User: A tyrosine on a loop of the Listeria minor capsid protein sits among side chains from two helices of a 63-residue minibinder. What does this site want from a binder?

The target sequence is: MSLDFQDMLMNEVDTLKLAYPIRAGALDVEDSIALNSIAGGKTIKSYYDGTEQKALNYEFSIKTKDQKKAIDSLNAISLHLEAAKHLPSGNSSYDFDGIKTTNESFFVGEDEKGFFFFRLIIQATITVY

The starting binder is: DSIEERLERLILKYVSMPNGFPLFLEASEDVFAEFGLDREEGAKTQQKYGKKFRELRRRLNAQ

Backbone model:
Amino acid sequence: MSLDFQDMLMNEVDTLKLAYPIRAGALDVEDSIALNSIAGGKTIKSYYDGTEQKALNYEFSIKTKDQKKAIDSLNAISLHLEAAKHLPSGNSSYDFDGIKTTNESFFVGEDEKGFFFFRLIIQATITVY
Amino acid sequence: DSIEERLERLILKYVSMPNGFPLFLEASEDVFAEFGLDREEGAKTQQKYGKKFRELRRRLNAQ
Repeated sequence: MSLDFQDMLMNEVDTLKLAYPIRAGALDVEDSIALNSIAGGKTIKSYYDGTEQKALNYEFSIKTKDQKKAIDSLNAISLHLEAAKHLPSGNSSYDFDGIKTTNESFFVGEDEKGFFFFRLIIQATITVY
Repeated sequence: DSIEERLERLILKYVSMPNGFPLFLEASEDVFAEFGLDREEGAKTQQKYGKKFRELRRRLNAQ
């Protein structure tokens, strides 16, 4: 049974109807938002039956020529996810405990075509059984 | 009270709570210590009652 949390996280963010649809992995050649799992995840607690509470780190990246859309989109993601009380598994692989923002949206850079890049870092806590 | 009665009472206490499952797991480990279960006995018991917890929660959420 595979952990489906990243898929469920993507589905949850899709409900926000942001300026650009979310995708996993690489940003597009044009305006886009991407979600990636990033390093620094850890097991917070283990239980006798092998159940583990885990902290998993995720990065949302946005590429756009409109800095306001970048900031507004990432802030909307942050506010929604921090307030989320439910983010259930579709395959009963985990319980959702909560999300916090570890790095508020921040500017990364601008490319030669005038695209601006911003990132948001969140940490999800889930109980995997 | 038997250990079984204690654990079933813990399931009922936490099954409808937000984040109830990790709270149940933590509380059940205290019960194992109280009743003198070793790690292997505790693991088997927790696996059995953890399944019961999740099954009951699933049935209650389906209503």

Advisor: That tyrosine is the target's Tyr48, flanked by Tyr47 and Asp49. The binder also covers a second target patch around Asp95, Asp97, Thr127 and Tyr129. Every structure here, and every gain, loss or lack of change, is a computational estimate rather than a measurement.

User: What happens with the binder mutations Pro22Met, Phe32Tyr and Arg54Glu together?

Advisor: In helix 2, Pro22 grazes the target's Tyr47, Asp97 and Thr127, and Phe32 rests against Tyr48. In helix 3, Arg54 lies against target Tyr129. The variant is predicted to be strongly deleterious, with no reliable binding pose. The charge reversal could be responsible, but the three effects cannot be separated here.

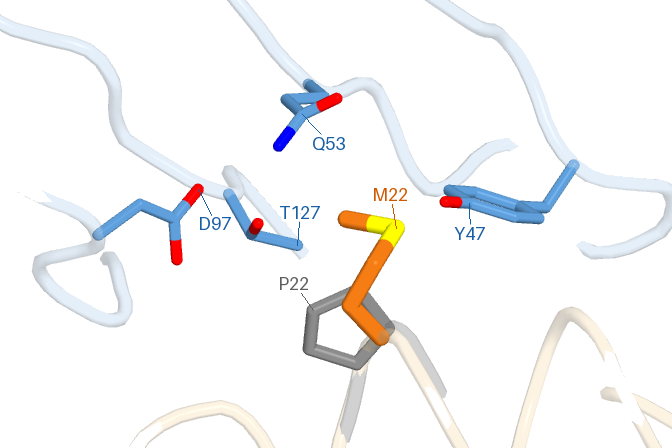
Pro22Met is overlaid on the earlier pose near target Tyr47, Gln53, Asp97 and Thr127, with the old side chain gray, the new one orange and the target's residues blue. Throughout, dashed lines are the polar contacts of just the one model drawn; a bond that most other predictions lack is treated as absent in the text.

User: What about Arg57Leu?

Advisor: Arg57, in helix 3, forms a salt bridge with target Asp95 and a hydrogen bond to Tyr129. Leucine is predicted to be highly deleterious, and the binder cannot be placed with confidence. A likely reason is that a hydrocarbon side chain can supply neither interaction.

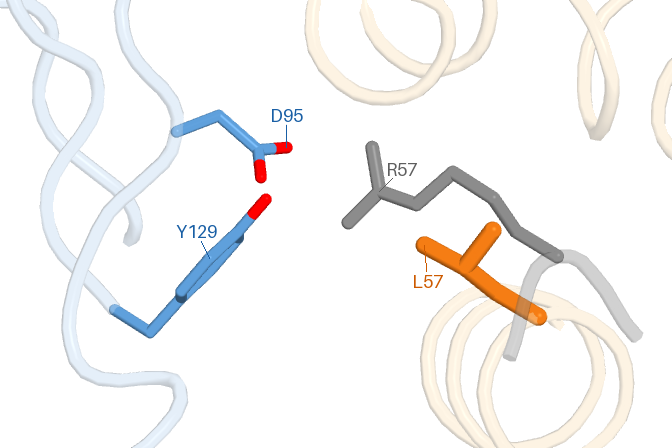
Arg57Leu is shown with target Asp95 and Tyr129.

User: How does Glu29Trp fare?

Advisor: Glu29, in helix 2, lies against target Tyr47 and Tyr48 and hydrogen-bonds to the Tyr48 backbone. The prediction is strongly deleterious, with no convincing complex. Tryptophan probably forfeits that bond while adding bulk beside the loop.

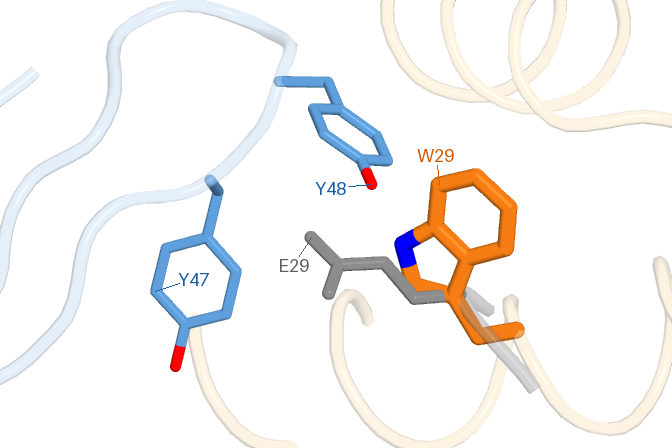
Glu29Trp is shown with target Tyr47 and Tyr48.

User: And Leu25Trp?

Advisor: Leu25, also in helix 2, nestles against target Tyr47 and Thr51. This mutation is predicted to be severely deleterious. No dependable pose emerges, perhaps because the indole ring is too large for the space leucine fills.

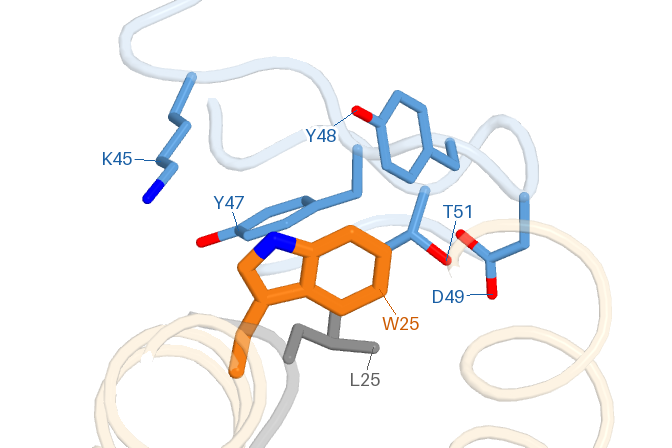
Leu25Trp appears among target Lys45, Tyr47, Tyr48, Asp49 and Thr51.

User: What does Ala43Lys do?

Advisor: Ala43, in helix 3, touches target Tyr48. The change is predicted to be neutral. Lysine keeps that contact, presumably through the hydrocarbon part of its side chain, and the binder's Gln47 now meets target Asp49. The starting design remains the current lead.

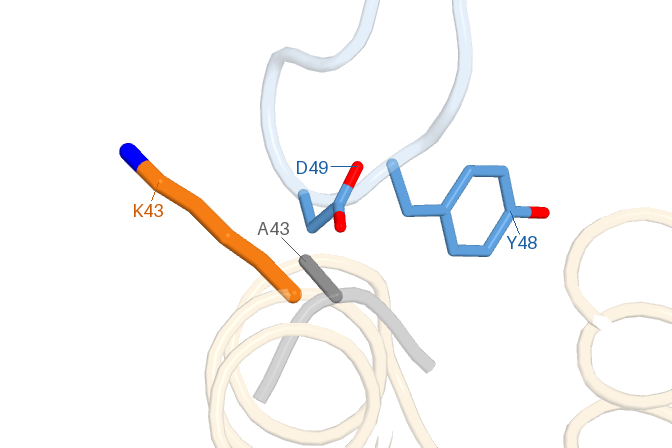
Ala43Lys is shown beside target Tyr48 and Asp49.

User: What about Arg57Lys?

Advisor: This replaces the arginine that pairs with target Asp95 and hydrogen-bonds to Tyr129. It is predicted to be beneficial, and the variant becomes the current lead. Lys57 keeps the salt bridge and presses against Asp95, without the Tyr129 bond. Elsewhere, binder Phe21 gains contact with Asp95, and binder Pro22 takes over from Asn19 against target Asp97. Taken with the leucine result, this suggests that the positive charge matters more than the bond to Tyr129.

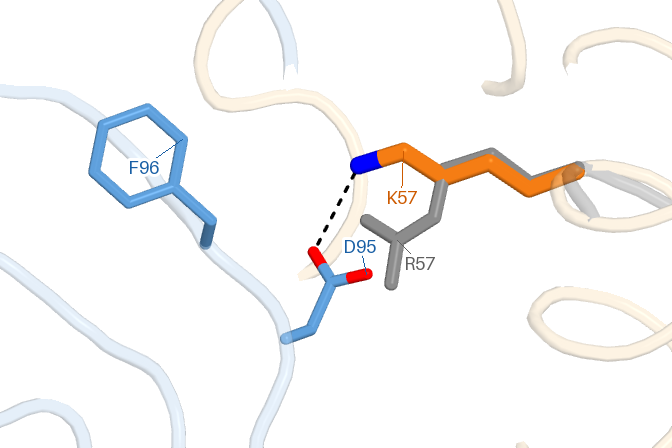
Arg57Lys is shown near target Asp95 and Phe96, with the old binder overlaid on the new pose.

User: How does Gln46Ser compare with that lead?

Advisor: Gln46, in helix 3, hydrogen-bonds to the backbone of target Tyr48 and Asp49 and leans on Asp49. Serine is predicted to be strongly deleterious, leaving the binder without a trustworthy placement. Although polar, it is probably too short to reach that backbone.

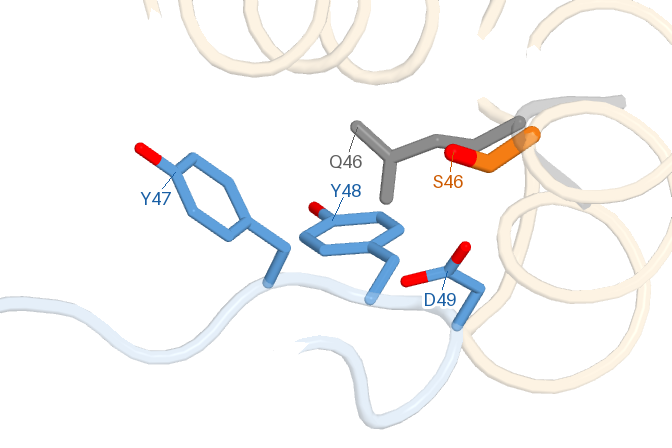
Gln46Ser is shown with target Tyr47, Tyr48 and Asp49.

User: And Phe32Tyr on its own?

Advisor: Phe32 sets its ring against target Tyr48. The mutation is predicted to be deleterious. Tyrosine still touches Tyr48, so the contacts do not explain the decline.

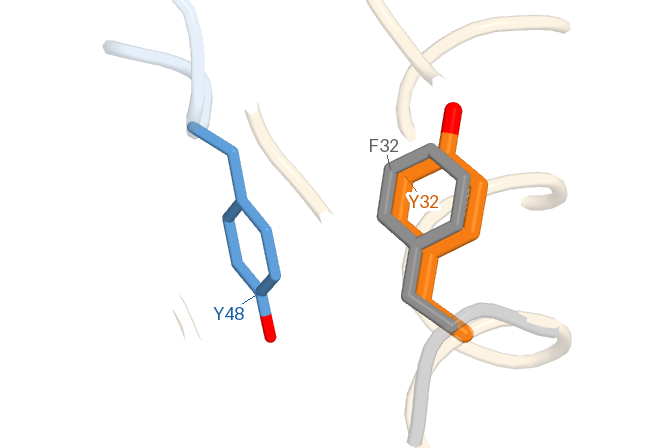
Phe32Tyr appears beside target Tyr48.

User: What happens with Leu25Lys?

Advisor: Leu25 offers a nonpolar surface to target Tyr47 and Thr51. A strongly deleterious effect is predicted, and no credible pose remains. Burying a charge is probably costly, and together with tryptophan, this points to a need for a medium-sized hydrophobic residue.

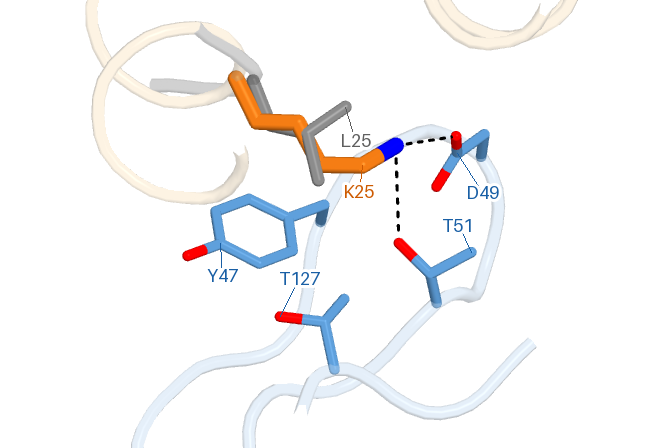
Leu25Lys is shown among target Tyr47, Asp49, Thr51 and Thr127.

User: What about Arg54Ala?

Advisor: Arg54 lies along target Tyr129. Alanine is predicted to be highly deleterious, with the docking left uncertain. The long side chain may cover the aromatic ring in a way a methyl group cannot. Losing it could also have hurt the earlier variant containing Arg54Glu.

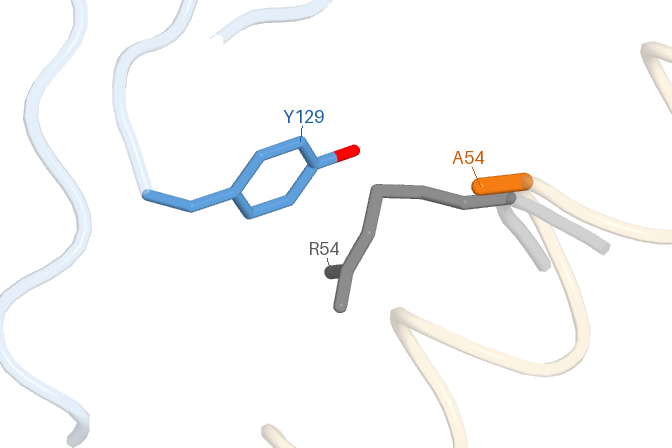
Arg54Ala is shown with target Tyr129.

User: How does Glu29Asp do?

Advisor: Glu29 reaches along target Tyr47 and Tyr48 to bond with the Tyr48 backbone. The variant is predicted to be severely deleterious and has no reliable pose. Aspartate keeps the charge but is one methylene shorter, so reach appears to matter.

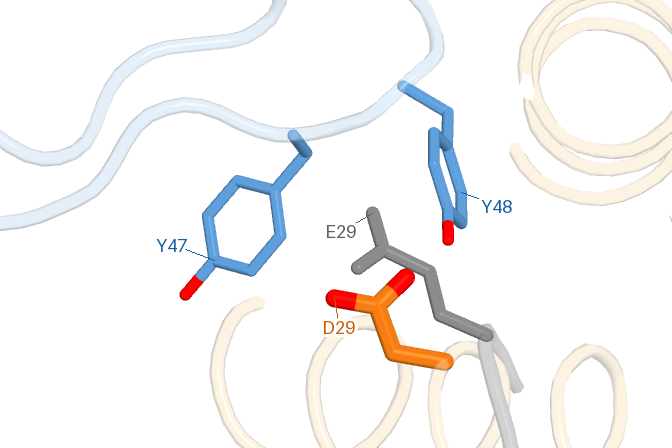
Glu29Asp appears with target Tyr47 and Tyr48.

User: And Phe21Leu?

Advisor: Phe21, in helix 2, sits against target Asp95, Thr127 and Tyr129. Leucine is predicted to be beneficial and joins Lys57 in the current lead. It touches the same residues, so the contacts alone give no explanation, though a smaller, branched side chain may fit more comfortably.

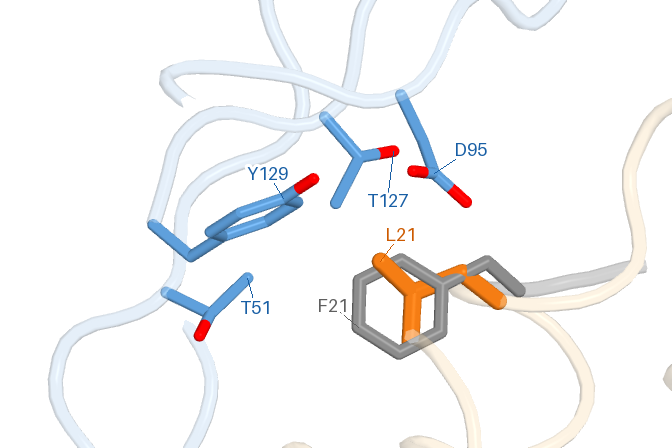
Phe21Leu is shown among target Thr51, Asp95, Thr127 and Tyr129.

User: What about Glu26Arg, Glu29Asp and Gly42Phe together?

Advisor: In the current lead, Glu26 of helix 2 only brushes target Lys45 and Tyr47, Glu29 holds the Tyr48 backbone, and Gly42 of helix 3 scarcely meets Tyr48. The combination is predicted to be strongly deleterious, with no well-defined complex. Glu29Asp may be enough to account for that. Arginine could also repel Lys45, but its effect is not isolated.

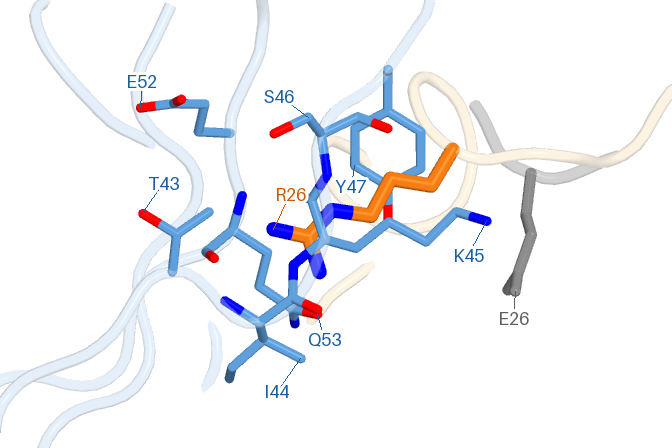
Glu26Arg is overlaid on the earlier pose near target residues including Lys45, Tyr47, Glu52 and Gln53.

User: What about Pro18Thr, Asn19Gly and Pro22Ala together?

Advisor: In the loop before helix 2, Pro18 lightly touches target Phe96 and Asp97, and Asn19 skims Asp97. Binder Pro22 now rests on target Gln53 and Asp97. The set is predicted to be beneficial, and all three mutations enter the current lead.

Thr18 hydrogen-bonds to the backbone of target Lys85 and lies against Lys85 and Phe96. Gly19 makes a backbone-to-backbone hydrogen bond with Phe96, while Ala22 has only faint contacts. Binder Leu21 gains a backbone hydrogen bond to target Asp95, and Lys57 regains close contact with that residue. Replacing two prolines and adding a glycine may let the loop settle along the edge of the target's strand, but no single mutation can take the credit.

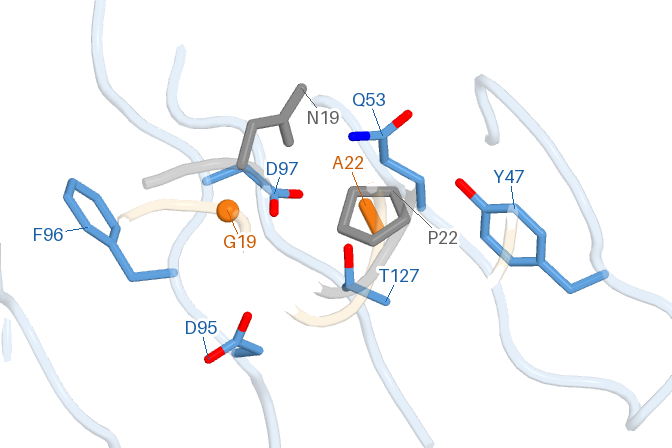
Pro22Ala and Asn19Gly are shown with target Tyr47, Gln53, Asp95, Phe96, Asp97 and Thr127.

User: How do Leu21Met, Glu29Asp and Ala43Leu fare as a set?

Advisor: Leu21 contacts target Asp95, Thr127 and Tyr129, Glu29 bonds to the Tyr48 backbone, and Ala43 touches Tyr48. The outcome is predicted to be highly deleterious, and the binder finds no convincing position. Glu29Asp is again the likely suspect, so little can be concluded about the other two.

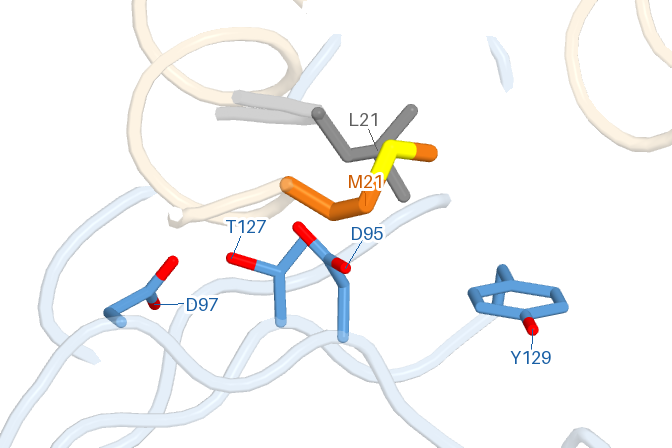
Leu21Met is overlaid on the earlier pose near target Asp95, Asp97, Thr127 and Tyr129.

User: What does Glu29Ile do?

Advisor: It replaces the glutamate that lies against target Tyr47 and Tyr48 and bonds to the latter's backbone. It is predicted to be strongly deleterious. Ile29 touches Tyr47 but loses both the contact and the bond with Tyr48. Binder Arg39 also leaves Tyr48, although binder Glu26 gains a hydrogen bond to Tyr47. All three replacements at position 29 fit the idea that the target's loop needs a carboxylate held at glutamate's length.

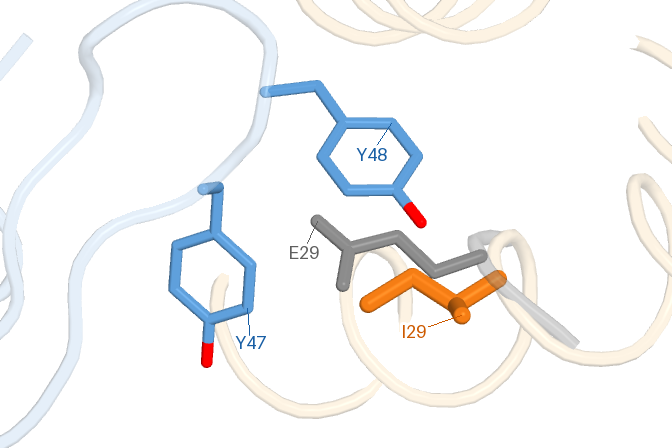
Glu29Ile is shown beside target Tyr47 and Tyr48.

User: And Gly19Tyr?

Advisor: Gly19, in the binder's loop, pairs its backbone with that of target Phe96. Tyrosine is predicted to be severely deleterious, with no dependable pose. Its ring may obstruct that close approach, or the loop may need a backbone shape that glycine adopts more easily.

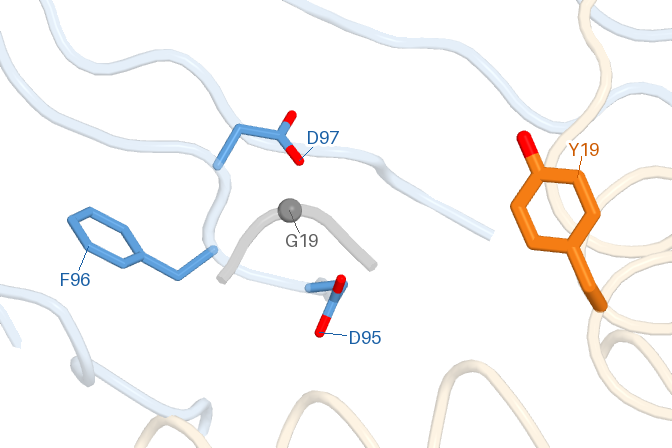
Gly19Tyr is overlaid on the earlier pose near target Asp95, Phe96 and Asp97.

User: Which design comes out best overall?

Advisor: The best carries Pro18Thr, Asn19Gly, Phe21Leu, Pro22Ala and Arg57Lys: DSIEERLERLILKYVSMTGGLALFLEASEDVFAEFGLDREEGAKTQQKYGKKFRELKRRLNAQ

It is predicted to be far better than the start, with a confidently modelled interface. In that model, binder Glu26 forms a salt bridge with target Lys45, and binder Arg58 hydrogen-bonds to target Ser92.

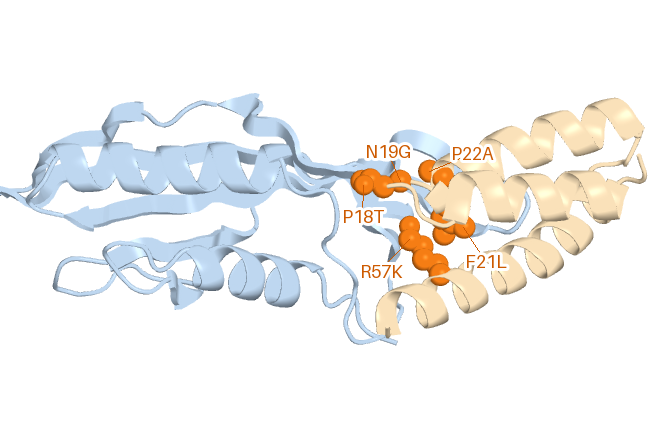
The whole final complex shows the target in pale blue and the binder in pale orange, with side chains that differ from the start as orange spheres.

User: So what does this target want from a binder?

Advisor: At the target's Tyr48 loop, the predictions favor polar side chains long enough to bond with its backbone, namely the binder's Glu29 and Gln46. Around them, they favor nonpolar packing, with Leu25 against target Tyr47 and Thr51, and Phe32 against Tyr48. Binder position 43 accepts either alanine or lysine.

At the other patch, they favor a positive charge at binder position 57 for target Asp95, with lysine ahead of arginine. They also favor the long Arg54 against target Tyr129, and leucine over phenylalanine at binder position 21. The binder's Thr18, Gly19 and Ala22 are favored as a group, with the loop bonding to the backbone of target Lys85 and Phe96.

In the binder, the predictions argue against shortening residues 29, 46 or 54, putting hydrophobic residues at 29 or 57, placing a bulky ring or a positive charge at 25, adding a hydroxyl at 32, and putting a large side chain at 19.